Mutations in a helical minibinder against a Nocardioides DUF732 protein

The starting design was a 64-residue minibinder that lay against a DUF732 domain-containing protein from Nocardioides, mainly through its third helix. Nothing was tested at the bench: all structures and effects on binding are a model's predictions.

Target sequence: MVRSYVAALALLALVTGCSGDEEEPAPAAPTTSASAADPSAIRSGLVALWVGDDDSPEDVETGTCFADALVDATTPDELVEVGILDASYEVVPELTDLTPEGAGLWVDAQFGCSDLVSESGRAQVAATKGKVDRESYETCLRAVVSEEQLREVAESSLLGDLSGDAVVAFSAAQLDCVQQALPRD

Starting design: MREAIIKFLEELKEKYKDELPDEALEYIDKLIEGLESGRLKISPRYYPNLAAQIAAIALLRRNQ

Predicted structure:
């Protein structure tokens, strides 16, 4: 016996109309346009998003490169559409609604200005309090991960897919390379 | 994105709670607390490294 839930009876007879009682003027529609965007403020916001809590001179320098590359490759309207700017043309404080196209734009700019393997090595040295030999780790990782895989993992991570196949495979490769780069017994 | 990272960290902690040393569990807790409070901002470029950093901490403790 199949149980069918047919709950499609929303045809209320006319109810007393409370609607139309108060039609206050609509708020002024924002007339925001690309000409209202401030490129300097956008670049500054992108640098801030890039560095996060790490404001070292090196990270500010790569962040400036990233911000210039992203702004030069896009228009403000495109950045709003993909979720990097909000409706006021301000850089979002965190990426919450980034689209797949936005992730691609971000990674294109990122890979032109920084090296994901090198940044991975820096992160592993920090996490292991200097026990990982950075050069050995990076050499290992470059040997086992292609540029295509690096792009895929970066884009997947930006879209919040931190448990998907690309990130899992990359994490496994990183861990193998950490083991090779740790001091031996 | 912050919510997705917190969910990932909570799932990682639950999945490996009996295998991770206290130092790794404590690091995960500090990340979650910092993200929930808004005090911690993780650069999006470091998202691919999160799981491996936690695992590397665990590897150091197991070798001792």
């Amino acid at each position: 016996m199949v149980r069918s839930y047919v709950a499609a009876l929303a045809l209320l007879a006319l109810v007393t109309g409370c609607s139309g009682d108060e039609e206050e003027p609509a708020p002024a529609a924002p007339t925001t346009s690309a000409s209202a965007a401030d490129p300097s403020a956008i670049r500054s916001g992108l640098v801030a998003l890039w560095v996060g809590d790490d404001d070292s001179p090196e990270d500010v320098e790569t962040g400036t490169c990233f911000a210039d590359a992203l702004v030069d490759a896009t228009t403000p309207d495109e950045l709003v559409e993909v979720g990097i700017l909000d409706a006021s043309y301000e850089v979002v404080p965190e990426l919450t609604d980034l689209t797949p196209e936005g992730a691609g734009l971000w990674v294109d700019a990122q890979f032109g200005c920084s090296d994901l393997v090198s940044e991975s090595g820096r992160a592993q040295v920090a996490a292991t309090k200097g026990k990982v030999d950075r050069e050995s780790y990076e050499t290992c990782l470059r040997a086992v991960v292609s540029e295509e895989q690096l792009r895929e993992v970066a884009e997947s991570s930006l879209l919040g897919d931190l448990s998907g196949d690309a990130v899992v495979a990359f994490s496994a490769a990183q861990l193998d390379c950490v083991q090779q780069a740790l001091p031996r017994d | 994105m912050r919510e997705a990272i917190i969910k990932f960290l909570e799932e990682l902690k639950e999945k490996y709670k009996d295998e991770l040393p206290d130092e790794a569990l404590e690091y995960i807790d500090k990340l979650i607390e910092g993200l929930e409070s808004g005090r911690l901002k993780i650069s999006p470029r470091y998202y691919p490294n999160l799981a491996a950093q936690i695992a590397a901490i665990a590897l150091l403790r197991r070798n001792q």

At the beginning of that helix, binder P44 rested on target L95 and W106, while binder R45 formed salt bridges with target D59 and E119. Binder P48 sat against target S157 and F170, and the rest of the helix ran along the target helices bearing A127 and L175. The binder's preceding loop, with K41 and S43, hydrogen bonded to the target stretch from W50 to D53. Its N-terminus and first helix reached target E94, L95 and the segment from L158 to L162.

Each step mutated the parent sequence, meaning the best design up to that point, and was judged against it. All mutations were in the binder.

The first step was E23P+A52I. E23, in the second helix, had no stable contact with the target, while A52, in the third, lay against target Q174. The variant underperformed in silico and was dropped. I52 touched target Q124, Q174, L175 and V178, but binder N49 and Q53 lost their contacts with target A123 and A127. The branched side chain may have propped the helix away from the target, although a proline in the second helix could also have hurt the fold.

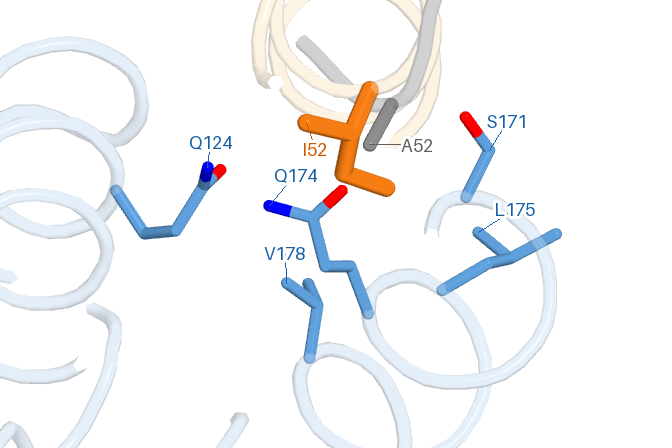
A52I beside target Q124, Q174, L175 and V178, with the old side chain in gray, the new one in orange and target residues in blue. These views use one predicted model apiece and draw its polar contacts as dashes; only those that persist from model to model count as bonds in the text.

Step two, R45F+Y47Q, changed the beginning of the third helix. Besides its salt bridges, R45 lay on target W50 and hydrogen bonded to its backbone, with the like-charged target R122 nearby. Y47 rested on target S157. Predicted affinity decreased sharply, and the parent sequence stayed. The binder shifted, with F45 now against target Q110 and L116 and Q47 against target L162. Phenylalanine can form neither salt bridges nor side-chain hydrogen bonds, so the binder had probably lost a polar anchor, though losing the tyrosine may have contributed.

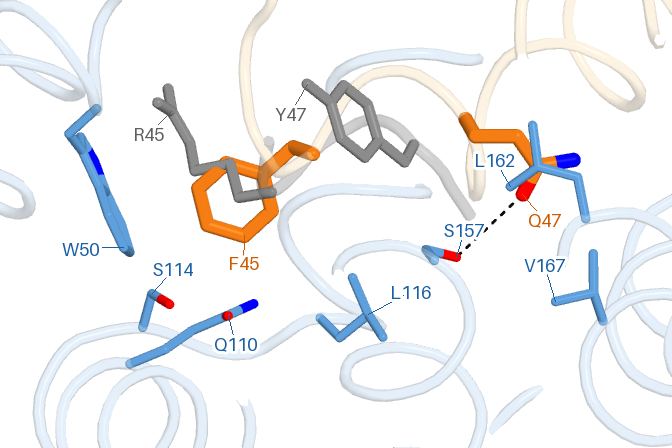
R45F+Y47Q with target W50, Q110, L116, S157 and L162.

Step three was N49L alone. The asparagine, in the third helix, hydrogen bonded to target S120 and Q174 and touched target A123. This variant was expected to be a stronger binder and became the parent sequence. The leucine lay against target S120 and F170. Nearby, the backbone of binder P48 picked up a hydrogen bond to target Q174, and binder I57 reached target A127. Burying an amide costs it its bonds to water, so a nonpolar side chain beside the aromatic ring was probably worth more than the hydrogen bonds given up.

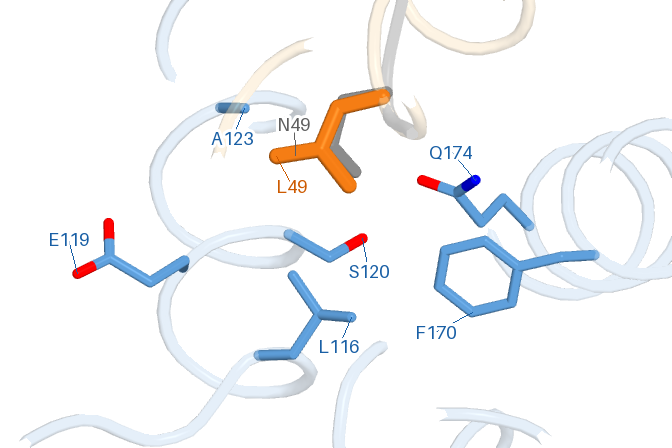
N49L among target L116, S120, A123, F170 and Q174.

In step four, Q53K replaced a third-helix glutamine that touched target A123 and A127 and hydrogen bonded to the backbone of A123. Predicted affinity was essentially unchanged, and the mutation was not kept. K53 retained only the contact with A127. The hydrogen bond was apparently dispensable, and the lysine's aliphatic stem could cover the alanine about as well.

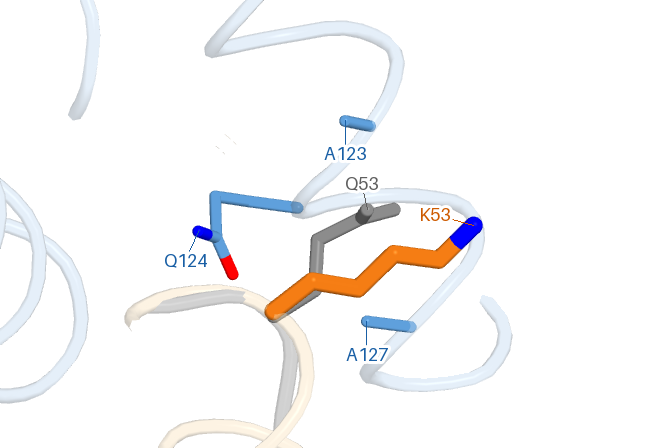
Q53K near target A123, Q124 and A127.

Step five combined E11Q+L49K. E11, in the first helix, only grazed target S163, and binder L49 sat against target S120 and F170. By the model, the variant was much less likely to bind, and it was discarded. Q11 remained as peripheral as the glutamate had been. K49 formed a salt bridge with target E119 but no longer touched F170, and binder I57 left target A127. The lysine was the likelier cause, since a charge in a partly buried, nonpolar site can cost more than a salt bridge returns.

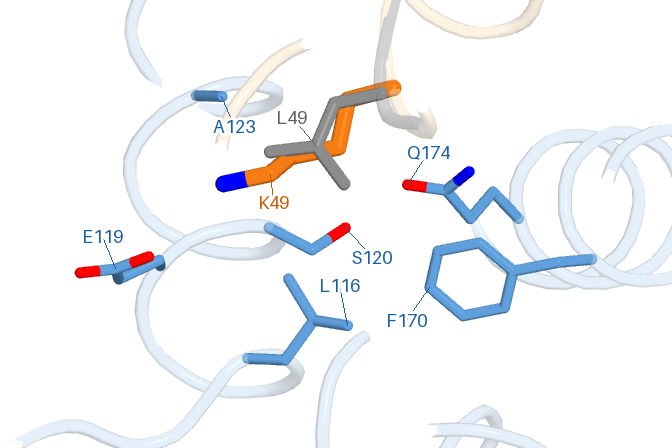
L49K among target L116, E119, S120 and F170.

Step six, S43I, altered the loop serine that hydrogen bonded to the backbone of target W50. The result was expected to be a weaker binder and was not carried forward. I43 made only glancing contact with target residues L49 to G52, and binder K41 lost its packing against target G52. A bulky, branched residue may have fitted this loop poorly, offering little burial in exchange for the hydrogen bond.

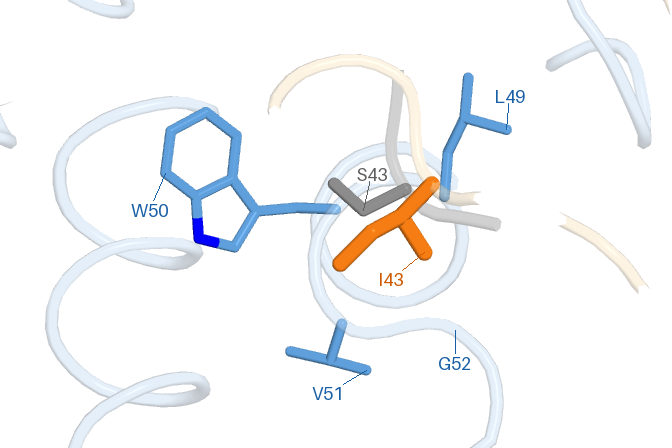
S43I next to target L49, W50, V51 and G52.

Step seven was R45F+Y47Q+A56V. As before, R45 engaged target W50, D59 and E119, and Y47 lay on target S157. Farther along the helix, A56 touched target V178. The variant underperformed badly in silico, leaving the parent sequence in place. F45 lay against target W50 and E119, Q47 hydrogen bonded to target S157, and V56 touched target A127 as well as V178. The arginine's salt bridges were again missing, which pointed to the same cause as in step two. The valine's own effect could not be separated.

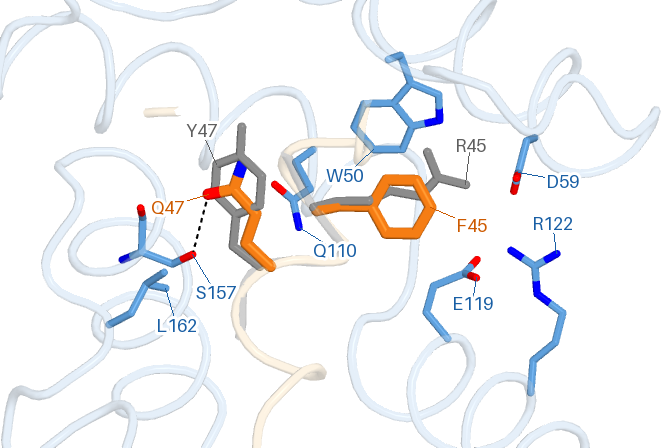
R45F+Y47Q with target W50, D59, E119, R122 and S157.

Step eight paired S43P+A51L. S43 held its hydrogen bond to the backbone of target W50, and A51, in the third helix, scarcely reached target S171. Predicted affinity increased, and both mutations entered the parent sequence. P43 rested on target V51 and L51 on target S171, while binder Y47 gained a contact with target L158. Proline may have stiffened the approach to the helix, and leucine may have filled space the alanine left open. Either could explain the gain, but the serine's hydrogen bond was evidently not essential.

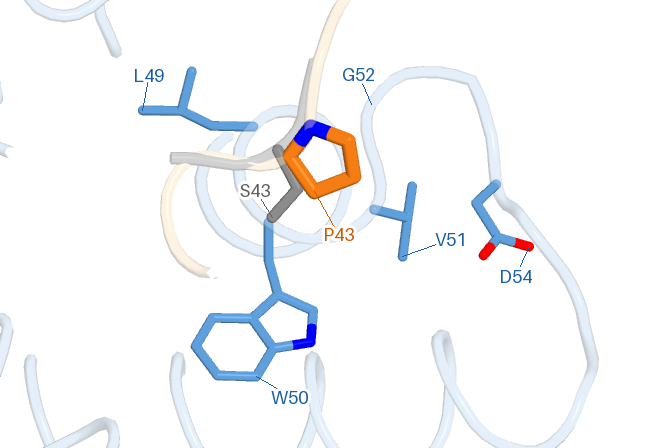
S43P beside target W50, V51 and G52.

Step nine, L40A+P43A, changed that loop again. L40 only brushed target D53, and P43 lay on target V51. The variant performed on a par with the parent sequence in silico and was not adopted. Both alanines made only marginal contact, while binder Y46 gained a hydrogen bond to target E119. Proline thus seemed optional at position 43, where a compact side chain might be enough. That hinted at a role for A51L in the previous gain without establishing it.

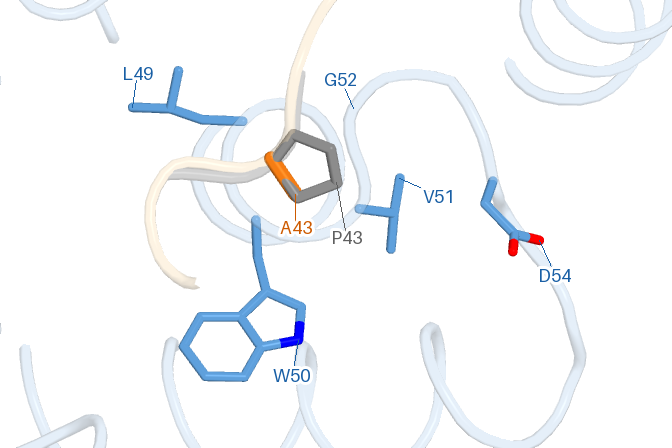
P43A beside target W50, V51 and G52.

Step ten introduced A4I+F8W+Q53K. In the first helix, A4 skimmed target G160 and L162, and F8 lay against target L162 and S163. Q53 by then touched only target A127. The model rated this variant more likely to bind, and it became the parent sequence. W8 stayed on target L162 and added a hydrogen bond to its backbone, which an indole can donate and a phenyl ring cannot. I4 remained marginal, and K53 lay on target A127. At the binder's N-terminus, backbone hydrogen bonds to target E94 replaced a salt bridge to E94 and a hydrogen bond to target L95. Since Q53K had been neutral earlier, the tryptophan was a plausible source of the gain, but it was never tried alone.

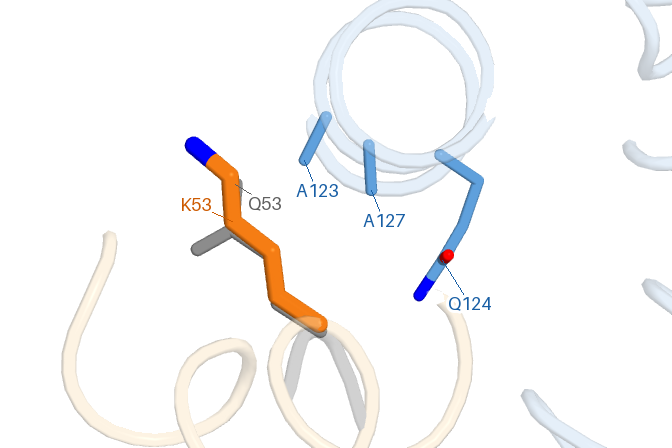
Q53K with target A123, Q124 and A127.

Step eleven, L12I, changed a first-helix residue with no lasting target contact. Predicted affinity held level, and the leucine was retained. I12 also stayed clear of the target, as suited a conservative swap outside the interface.

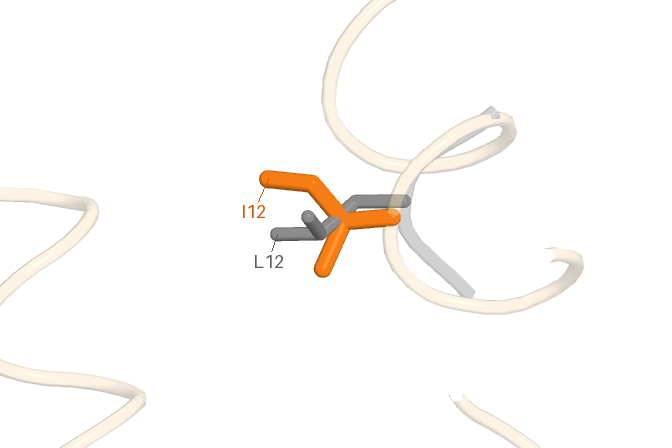
L12I, with no target residue near enough to be drawn.

Step twelve was K41R+Q64E. K41 lay on target G52 and hydrogen bonded through its backbone to target D53, while the C-terminal Q64 hardly reached target K131. The variant was expected to bind about as well as the parent sequence, which was kept. R41 preserved those contacts and added a hydrogen bond to the backbone of G52 and a salt bridge with D53. E64 stayed marginal. The new polar contacts may have been too exposed to water to add much.

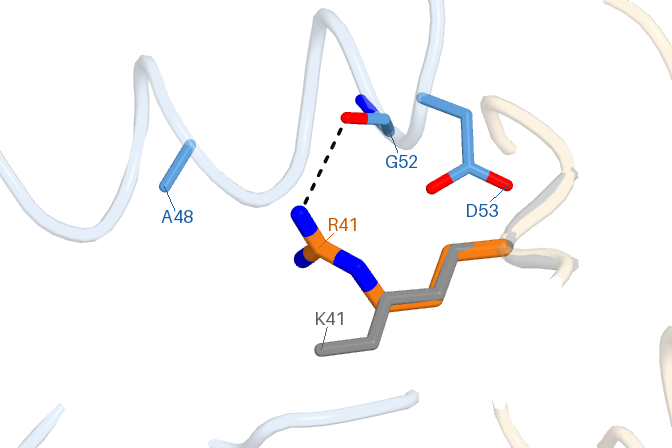
R41 replacing the lysine in K41R, near target G52 and D53.

In step thirteen, A56F replaced the third-helix alanine facing target V178. Predicted affinity decreased, and the mutation was set aside. The ring touched target A127, T128, L175, V178 and L182, but binder I57 lost target A127 and binder L59 lost target L175. As suspected at position 52, a large side chain seemed to win contacts for itself by lifting its neighbors off the surface.

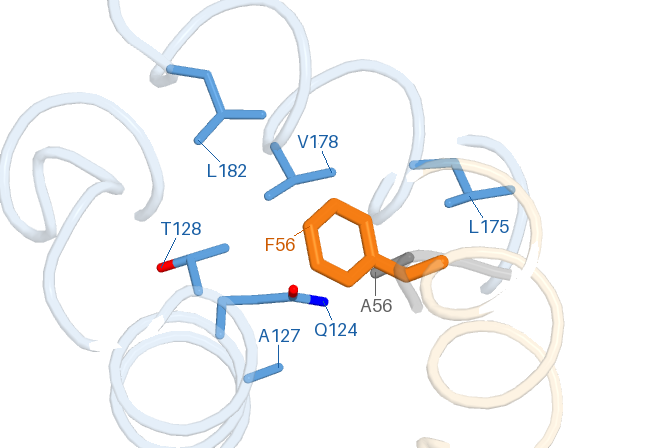
A56F among target A127, T128, L175, V178 and L182.

Step fourteen combined K41R+L60V. K41 engaged target G52 and D53, and L60, near the end of the third helix, rested on target T128 and K131. The model found the variant about equally likely to bind, so the parent sequence stood. R41 again hydrogen bonded to the backbone of G52, this time without the salt bridge, and V60 touched only T128. Both sites appeared to tolerate conservative changes.

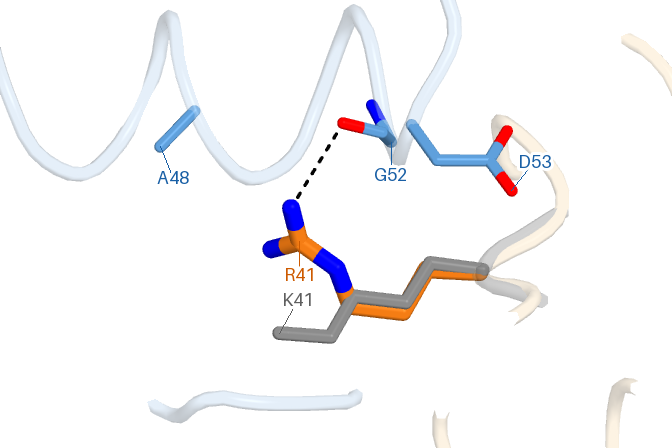
K41R alongside target G52 and D53.

Step fifteen tried L60V by itself, shortening the leucine that lay on target T128 and K131. Predicted affinity barely moved, and the mutation was not kept. V60 reached both residues, although binder L59 lost target L175. This end of the helix apparently did not need the leucine's full length.

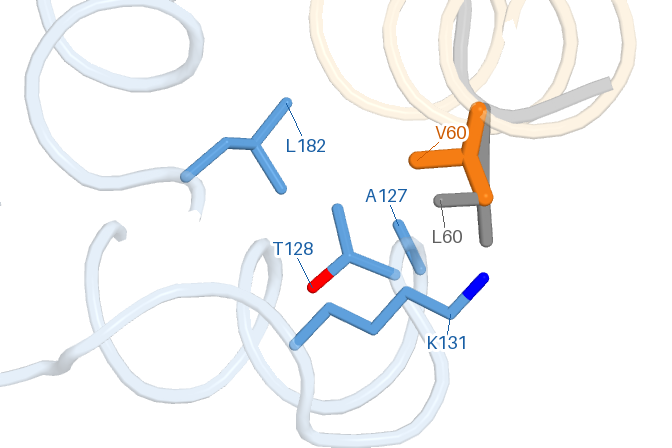
L60V near target A127, T128, K131 and L182.

Step sixteen was E10K+K41R+Q64E. E10, in the first helix, made no persistent target contact, K41 held target G52 and D53, and Q64 grazed target K131. The variant roughly matched the parent sequence in silico and did not replace it. K10 stayed off the target, E64 remained peripheral, and R41 again formed the salt bridge with D53. The backbone hydrogen bonds at position 41, shared by lysine and arginine, probably mattered more than the choice between them.

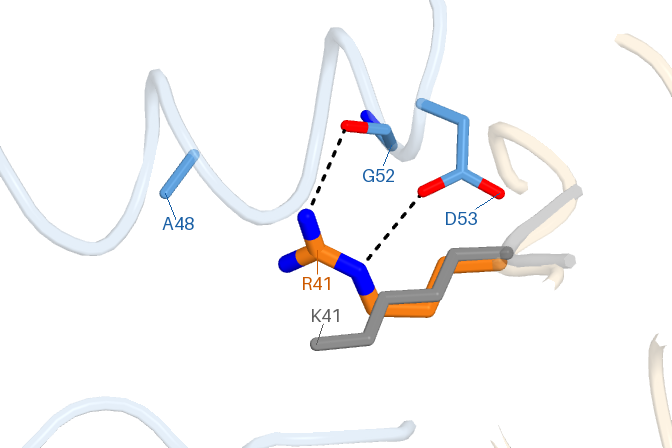
K41R with target A48, G52 and D53.

The best design overall was the one from step ten, carrying A4I+F8W+S43P+N49L+A51L+Q53K. It was expected to be a much stronger binder than the starting design, and the model was confident in its interface.

Final design: MREIIIKWLEELKEKYKDELPDEALEYIDKLIEGLESGRLKIPPRYYPLLLAKIAAIALLRRNQ

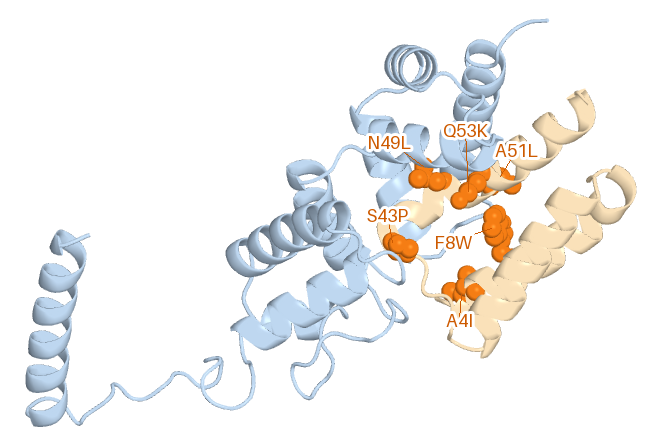
The final complex, with the target in pale blue, the binder in pale orange and the side chains that differ from the start as orange spheres.

The predictions favored a binder whose third helix lay close against the target, with a polar anchor beside a nonpolar center. The anchor was arginine at binder position 45, meeting target W50, D59 and E119, and it was best kept together with Y47, since the two were only replaced jointly. The center was binder P48 and L49 against target L116 and F170, with P44 on target L95 and W106. Leucine at position 49 was the one gain traced to a single mutation. Alanine was preferred at position 56 and probably at 52, where the helix passed close to target Q174 and V178.

Around this core, the predictions supported leucine at binder position 51 against target S171 and tryptophan at position 8 against target L162, each as part of a combination. They allowed a compact residue at 43, lysine or arginine at 41, glutamine or lysine at 53, and leucine or valine at 60. They argued against replacing the R45 and Y47 pair, placing a charge at 49, and adding bulk at 43, 52 or 56, and they gave no reward for extra charges at the edge of the interface.